The target is a DUF2808 domain-containing protein from Leptolyngbya, possibly just one domain of it. The site combines strands and loops, with hydrophobic side chains lying among polar and charged ones.

Target sequence: MKRFLSAVTATIVVFSFATAAQAAGSAKVPHLEGGSANLNNTKFSPGSYSLNVHVMGREISALTIEPQQSVYLSQNIQVFDQSNQRIEATVSMNGQTATIAFAQPVKPNTILRVELKDVRNPYSLSTALFSVNSQIVGLNSEIPLGTLQIATHYGRL

The starting design, a helical minibinder of 85 residues: SDDEELRRVLRVFAKYRQKFQEYFFGGDEAEKAKRELMSDPEFRRALREFKRLLKKNNGKFDAKIFEDQPLKDAYKNAKHFLELQ

Predicted starting complex, target first:
């Protein structure tokens, strides 16, 4: 019996099924695209998730990320642009919802890579769901961008 | 009940998610999206009923309605649409 668990690199396949093709055809509005989970192959270690937000149309001042099911976020969230430069933001938690308030408005045509670190979820969870909302500069309301579905490492087993 | 009527109205609004996005974010296309929404009889009927339910209930509804994410999103979109009018 040979088990090489330490040799298993988590291969994270990102699926944004129902909205990906339609979002790609609408470059004038913001959309969620791509995402991945990088989970340690142990049941006691937190993992991470990455998701992309295409900012379009208007500048945004904040993102709010609300996980569904038994997924627990932490304040360990970092945001980068398409040039891999860190975007300065303040992260706060309200229950299980994380709010990412940007130090400066994020301009249209920016692709934000949001890295959610130290995320805990059930060992057997096959799909993680994240509802993403934005706050538009000049508007006072939180606008839903959609729900991103990310296949976990264990959902592939 | 008013909760059942709200669920029905929100299910209608959920069908317009993309058009709401075009209105909120669309720049030059925003006025076109608004015209398309306001020319749609189903949308107008749902909007009229939504206004009535909001007024009747002082904007307060059973929180369990919003455990359904599509309905929660539809509520946010419809509320924001009204606030912009």
């Amino acid at each position: 019996m040979k088990r090489f668990l330490s040799a298993v690199t988590a291969t994270i396949v990102v699926f944004s099924f129902a909205t990906a093709a339609q979002a790609a055809g609408s470059a004038k509005v913001p959309h969620l695209e791509g995402g991945s989970a990088n989970l340690n192959n142990t049941k006691f270690s937190p993992g991470s998730y990455s998701l992309n937000v295409h900012v379009m149309g208007r500048e945004i001042s904040a993102l709010t990320i609300e996980p569904q099911q038994s997924v627990y976020l932490s304040q360990n969230i970092q945001v980068f642009d398409q040039s891999n430069q860190r975007i300065e933001a303040t992260v706060s938690m309200n229950g299980q919802t994380a709010t990412i308030a940007f130090a400066q408005p994020v301009k249209p045509n920016t692709i934000l890579r949001v890295e959610l670190k130290d995320v805990r979820n059930p060992y057997s969870l096959s799909t993680a769901l994240f509802s993403v909302n934005s706050q538009i500069v000049g508007l006072n309301s939180e606008i839903p961008l959609g729900t991103l579905q990310i296949a976990t490492h264990y959902g592939r087993l | 009940s008013d909760d059942e009527e709200l669920r029905r109205v929100l299910r209608v609004f959920a069908k317009y998610r993309q058009k709401f996005q075009e209105y909120f974010f669309g720049g030059d296309e925003a006025e076109k999206a608004k015209r398309e929404l306001m020319s749609d009889p189903e949308f107008r009927r749902a909007l009229r009923e939504f206004k009535r339910l909001l007024k009747k209930n002082n904007g307060k509804f059973d929180a369990k309605i919003f455990e359904d994410q599509p309905l929660k999103d539809a509520y946010k979109n419809a509320k924001h649409f009204l606030e912009l009018q």

Every structure and outcome here is computed rather than measured. Each round makes one edit to the reference, the best design so far.

Does histidine in place of Lys76 make the predicted binding weaker? This helix 5 lysine forms a salt bridge with the target's Glu142, hydrogen-bonds to its Asn133 and rests on its Pro144. Yes, weaker. The binder shifts, and histidine touches Glu142 and Pro144 without either polar link, probably because it is shorter and mostly uncharged.

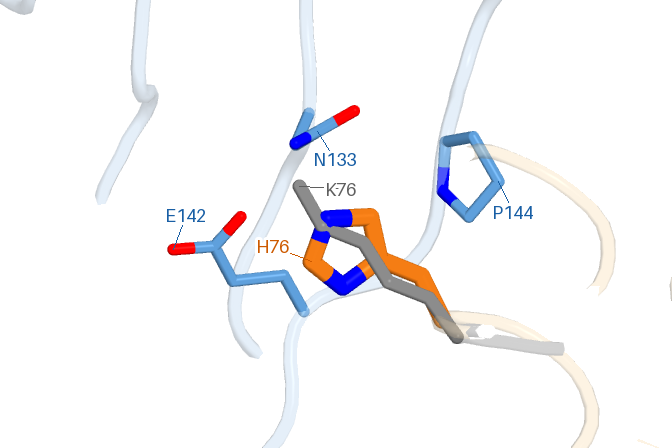
Histidine (orange) in place of the binder's Lys76 (gray), with the target's Asn133, Glu142 and Pro144 (blue). Dashes in these pictures mark polar contacts in a single prediction; a bond that most other predictions lack is treated as absent in the text.

Is the target expected to be bound less tightly with tyrosine in place of Lys76, which has those same three partners? Yes, far less tightly. The pose moves and tyrosine only grazes the target's Glu142. Both results suggest a need for lysine's reach and positive charge.

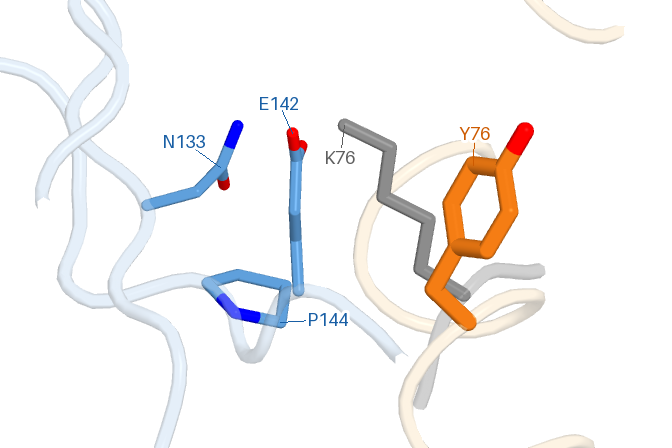
Tyrosine in place of Lys76, with the target's Asn133, Glu142 and Pro144.

Is glycine in place of Asp73, a helix 5 residue lying against the target's Pro144, favourable or unfavourable? Strongly unfavourable, by prediction. No reliable bound arrangement emerges. Glycine removes the side chain that met the proline and may also loosen the helix.

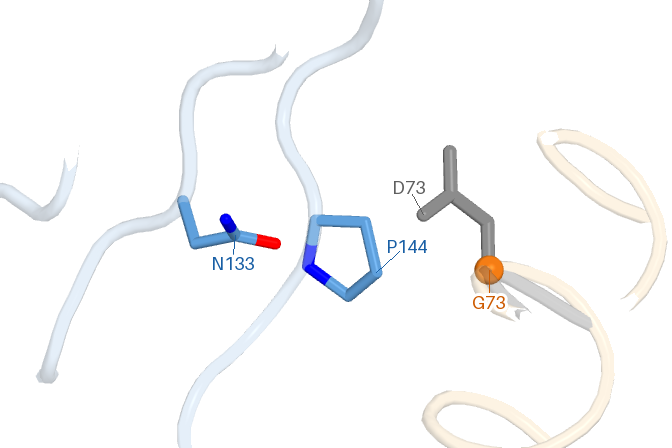
Glycine in place of Asp73, overlaid on the reference pose, with the target's Asn133 and Pro144.

In helix 1, Gln21 touches the target's Val29 and hydrogen-bonds to the backbone of its Pro144. Does tryptophan in its place weaken modelled binding? No, it is about unchanged, and glutamine stays. Tryptophan keeps both interactions and reaches the target's Leu145, but the binder shifts and its Gln69 leaves the target's Ser131. The gains and losses may cancel.

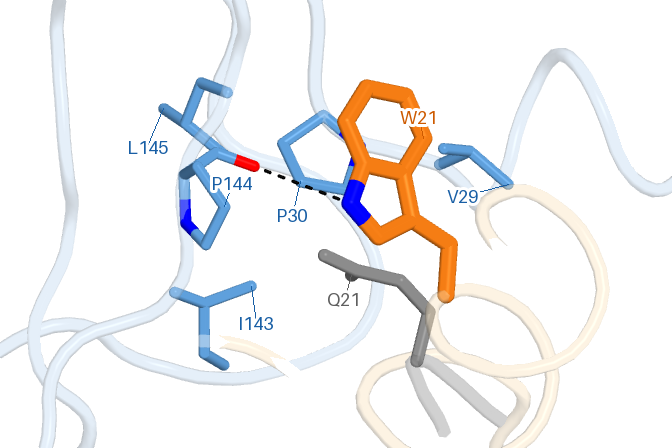
Tryptophan in place of Gln21, with the target's Val29, Pro144 and Leu145.

Will predicted binding be less tight with phenylalanine in place of Glu29, which forms a salt bridge from helix 2 to the target's Lys28? No, about equally tight, so the edit is not kept. The ring lies against Lys28, whose long hydrocarbon stem apparently makes packing a fair substitute for charge pairing.

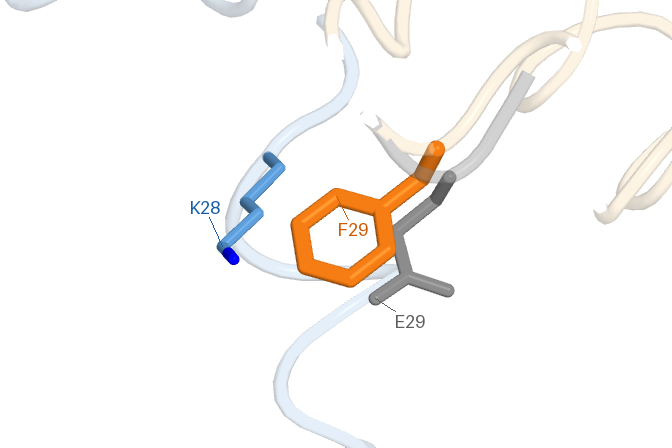
Phenylalanine in place of Glu29, with the target's Lys28.

Phe25, in helix 1, nestles among the target's Val29, Pro30, Arg58, Ile136, Ile143 and Leu145. Is glutamine in its place predicted to be favourable or unfavourable? Very unfavourable. The complex can no longer be modelled with confidence. A polar amide is probably a poor filling for this largely hydrophobic pocket.

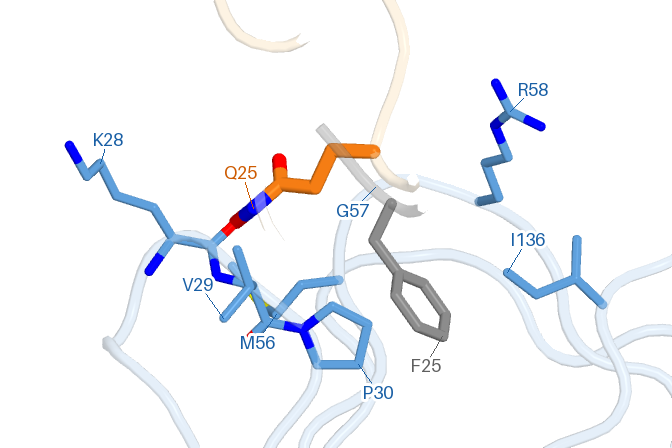
Glutamine in place of Phe25, with the target's Val29, Pro30, Arg58 and Ile136.

Does glutamate in place of Asp73, the neighbour of the target's Pro144, make a weaker binder in the model? Yes, weaker. Glutamate keeps the charge and still meets Pro144, but the pose changes. The contacts do not explain the loss, though the extra length may fit badly.

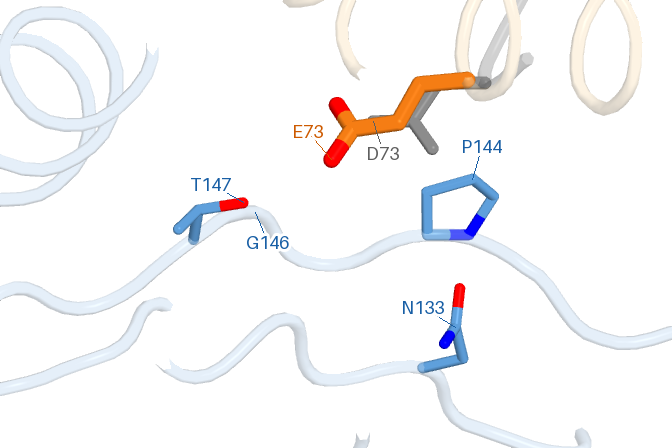
Glutamate in place of Asp73, with the target's Asn133, Pro144 and Thr147.

Is a looser hold expected with leucine in place of Phe25, the ring in the target's hydrophobic pocket? Yes, much looser, with no dependable placement of the binder. Taken with glutamine, this suggests that the pocket needs the size and flat shape of a ring as well as hydrophobicity.

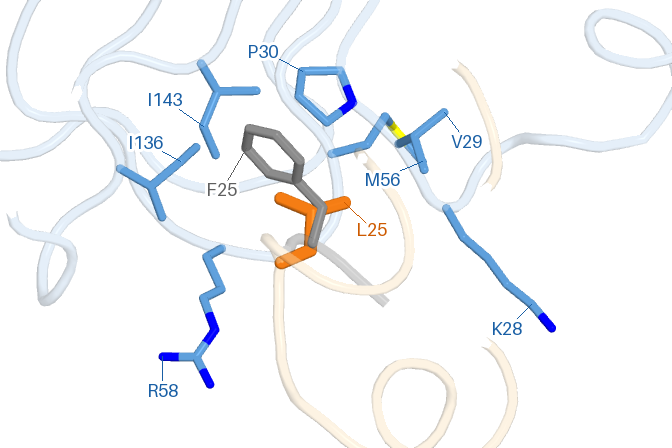
Leucine in place of Phe25, with the target's Val29, Pro30, Ile136 and Ile143.

Is threonine in place of Asp73, again beside the target's Pro144, favourable or unfavourable for computed binding? Strongly unfavourable, and the binder's position becomes uncertain. Of the three replacements, only the acidic one retains a credible pose, so both aspartate's charge and its short length probably matter.

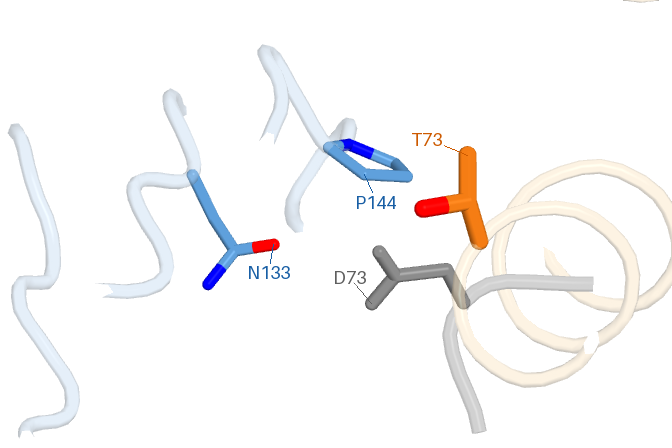
Threonine in place of Asp73, with the target's Asn133 and Pro144.

Does proline in place of Glu29, the partner of the target's Lys28, weaken predicted binding? Yes, it does. Proline makes no consistent contact with the target. Since phenylalanine is tolerated, the likely cause is lost contact or a disturbed helix, more than lost charge.

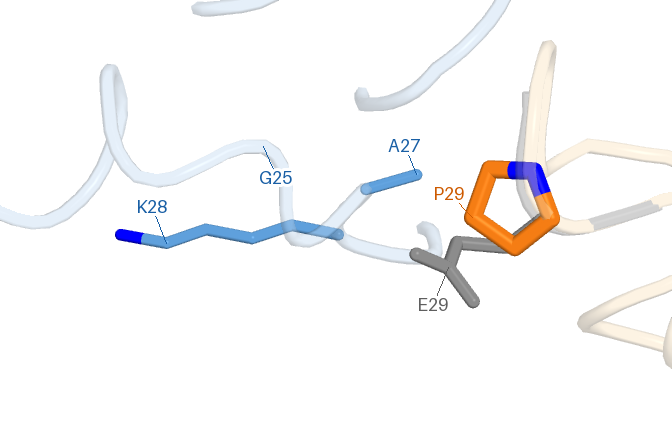
Proline in place of Glu29, with the target's Ala27 and Lys28.

Asn77, in helix 5, touches the target's Pro144. Will the target be bound less tightly with tyrosine in its place? No, more tightly by prediction, and this design becomes the reference. Tyrosine covers the target's Ile143 and Pro144 and hydrogen-bonds to the Pro144 backbone. A ring with a hydroxyl seems to suit a hydrophobic patch edged by exposed backbone. As the pose adjusts, the binder's His80 leaves the target's Leu139 and bonds to the backbone of its Glu142, while the binder's Glu83 loses a hydrogen bond to the target's Ser141.

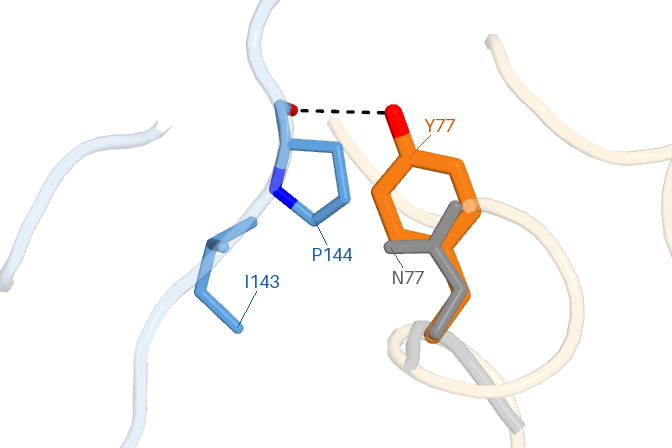
Tyrosine in place of Asn77, with the target's Ile143 and Pro144.

With Tyr77 carried forward, is arginine in place of Phe24, a helix 1 ring resting on the target's Ile143, favourable or unfavourable? The prediction is strongly unfavourable, and no convincing complex results. A flexible, charged side chain probably suits this hydrophobic surface poorly.

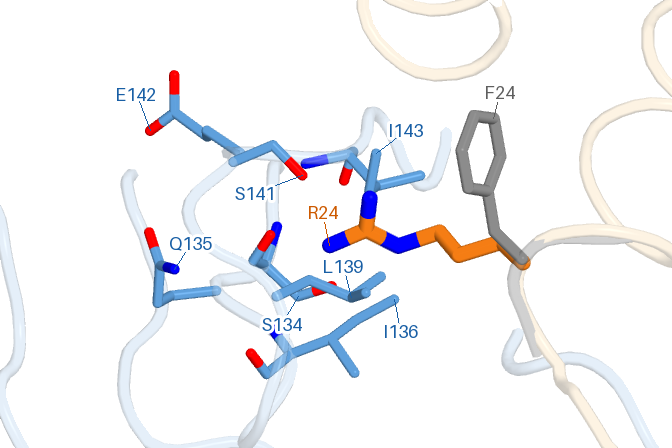
Arginine in place of Phe24, overlaid on the reference pose, with the target's Ile136, Leu139 and Ile143.

Does valine in place of Phe24, at that same contact with the target's Ile143, make the modelled binding weaker? Yes, far weaker. Again the binder cannot be placed reliably. Valine is hydrophobic, but presumably too small to fill the ring's space.

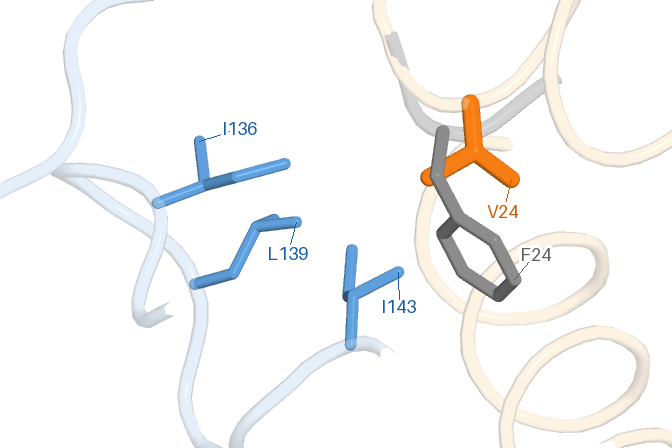
Valine in place of Phe24, with the target's Ile136, Leu139 and Ile143.

Will predicted binding be less tight with leucine in place of Phe24 against the target's Ile143? Yes, much less tight. Leucine still reaches Ile143, but the binder moves: its Phe25 loses the target's Val29 and Arg58, and its Lys76 loses the bond to the target's Asn133. All three edits suggest that the full ring helps seat the binder.

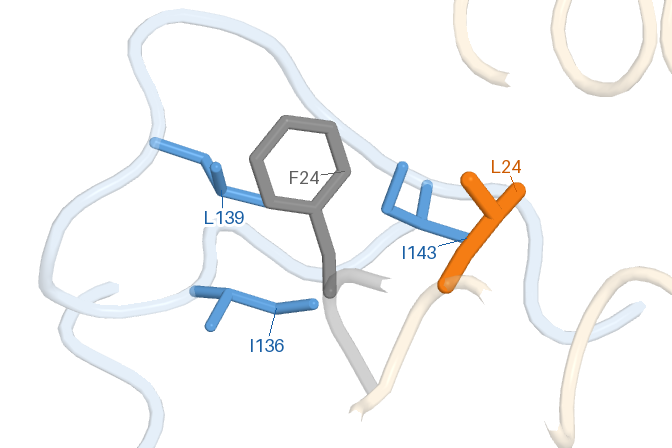
Leucine in place of Phe24, with the target's Ile136, Leu139 and Ile143.

His80, in helix 5, lies against the target's Ser141 and Ile143 and hydrogen-bonds to the backbone of its Glu142. Is glycine in its place predicted to be favourable or unfavourable? Favourable, and the edit joins Tyr77 in the reference. Glycine only brushes the target, but the binder resettles. Its Phe24 gains packing on the target's Ile136, its Lys76 on Glu142 and its Glu83 on Leu139, although its Phe25 parts from Val29 and Arg58. Removing bulk may let the neighbouring side chains fit better.

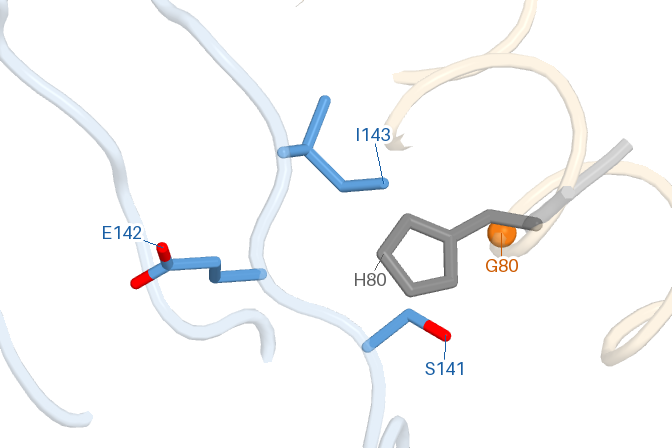
Glycine in place of His80, with the target's Ser141, Glu142 and Ile143.

Does lysine in place of Leu84, a helix 5 residue touching the target's Leu139, weaken predicted binding? No, it is about the same, and leucine stays. Lysine still contacts Leu139 but brings a positive charge near the target's Arg58, while the binder's Lys76 gains a salt bridge to the target's Glu66. These and other rearrangements may offset one another.

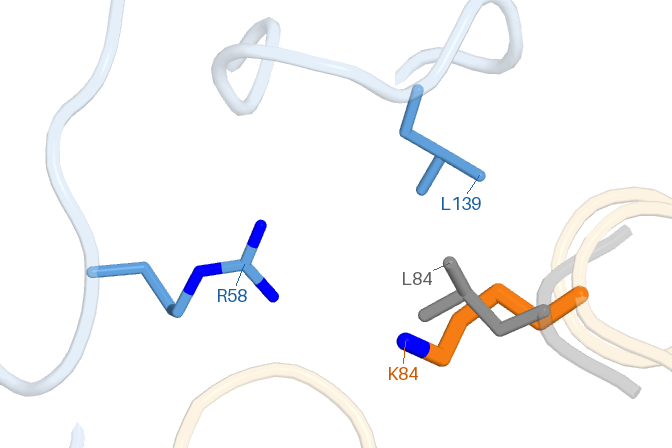
Lysine in place of Leu84, with the target's Arg58 and Leu139.

The best design overall has tyrosine in place of Asn77 and glycine in place of His80. Its interface is modelled with confidence, and it is predicted to bind far better than the starting design.

Its sequence: SDDEELRRVLRVFAKYRQKFQEYFFGGDEAEKAKRELMSDPEFRRALREFKRLLKKNNGKFDAKIFEDQPLKDAYKYAKGFLELQ

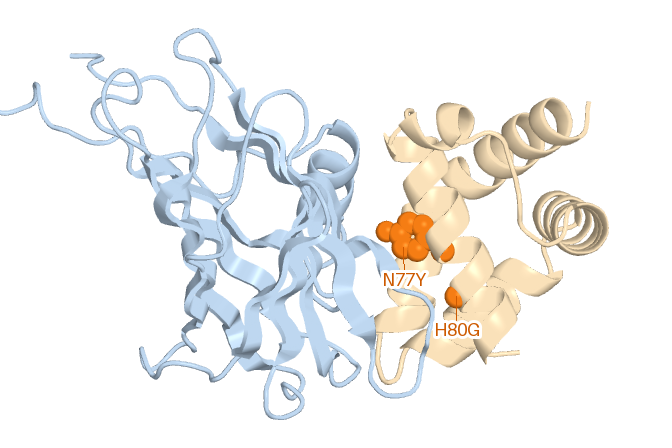
The whole final complex, with the target pale blue, the binder pale orange and the changed side chains as orange spheres.

The predictions favour a binder with phenylalanines at positions 24 and 25, covering the target's hydrophobic surface around Ile136 and Ile143. Around the target's Pro144, they favour a short acidic aspartate at binder position 73, a lysine at 76 that reaches the target's Glu142 and Asn133, and a tyrosine at 77 that both packs and bonds to backbone. With that tyrosine present, glycine is preferred to histidine at 80. Binder positions 21, 29 and 84 each tolerate a quite different side chain, without predicted gain. The edits to avoid, on these predictions, are smaller or polar replacements for either phenylalanine, rings at 76, changes to the length or charge of Asp73, and proline at 29.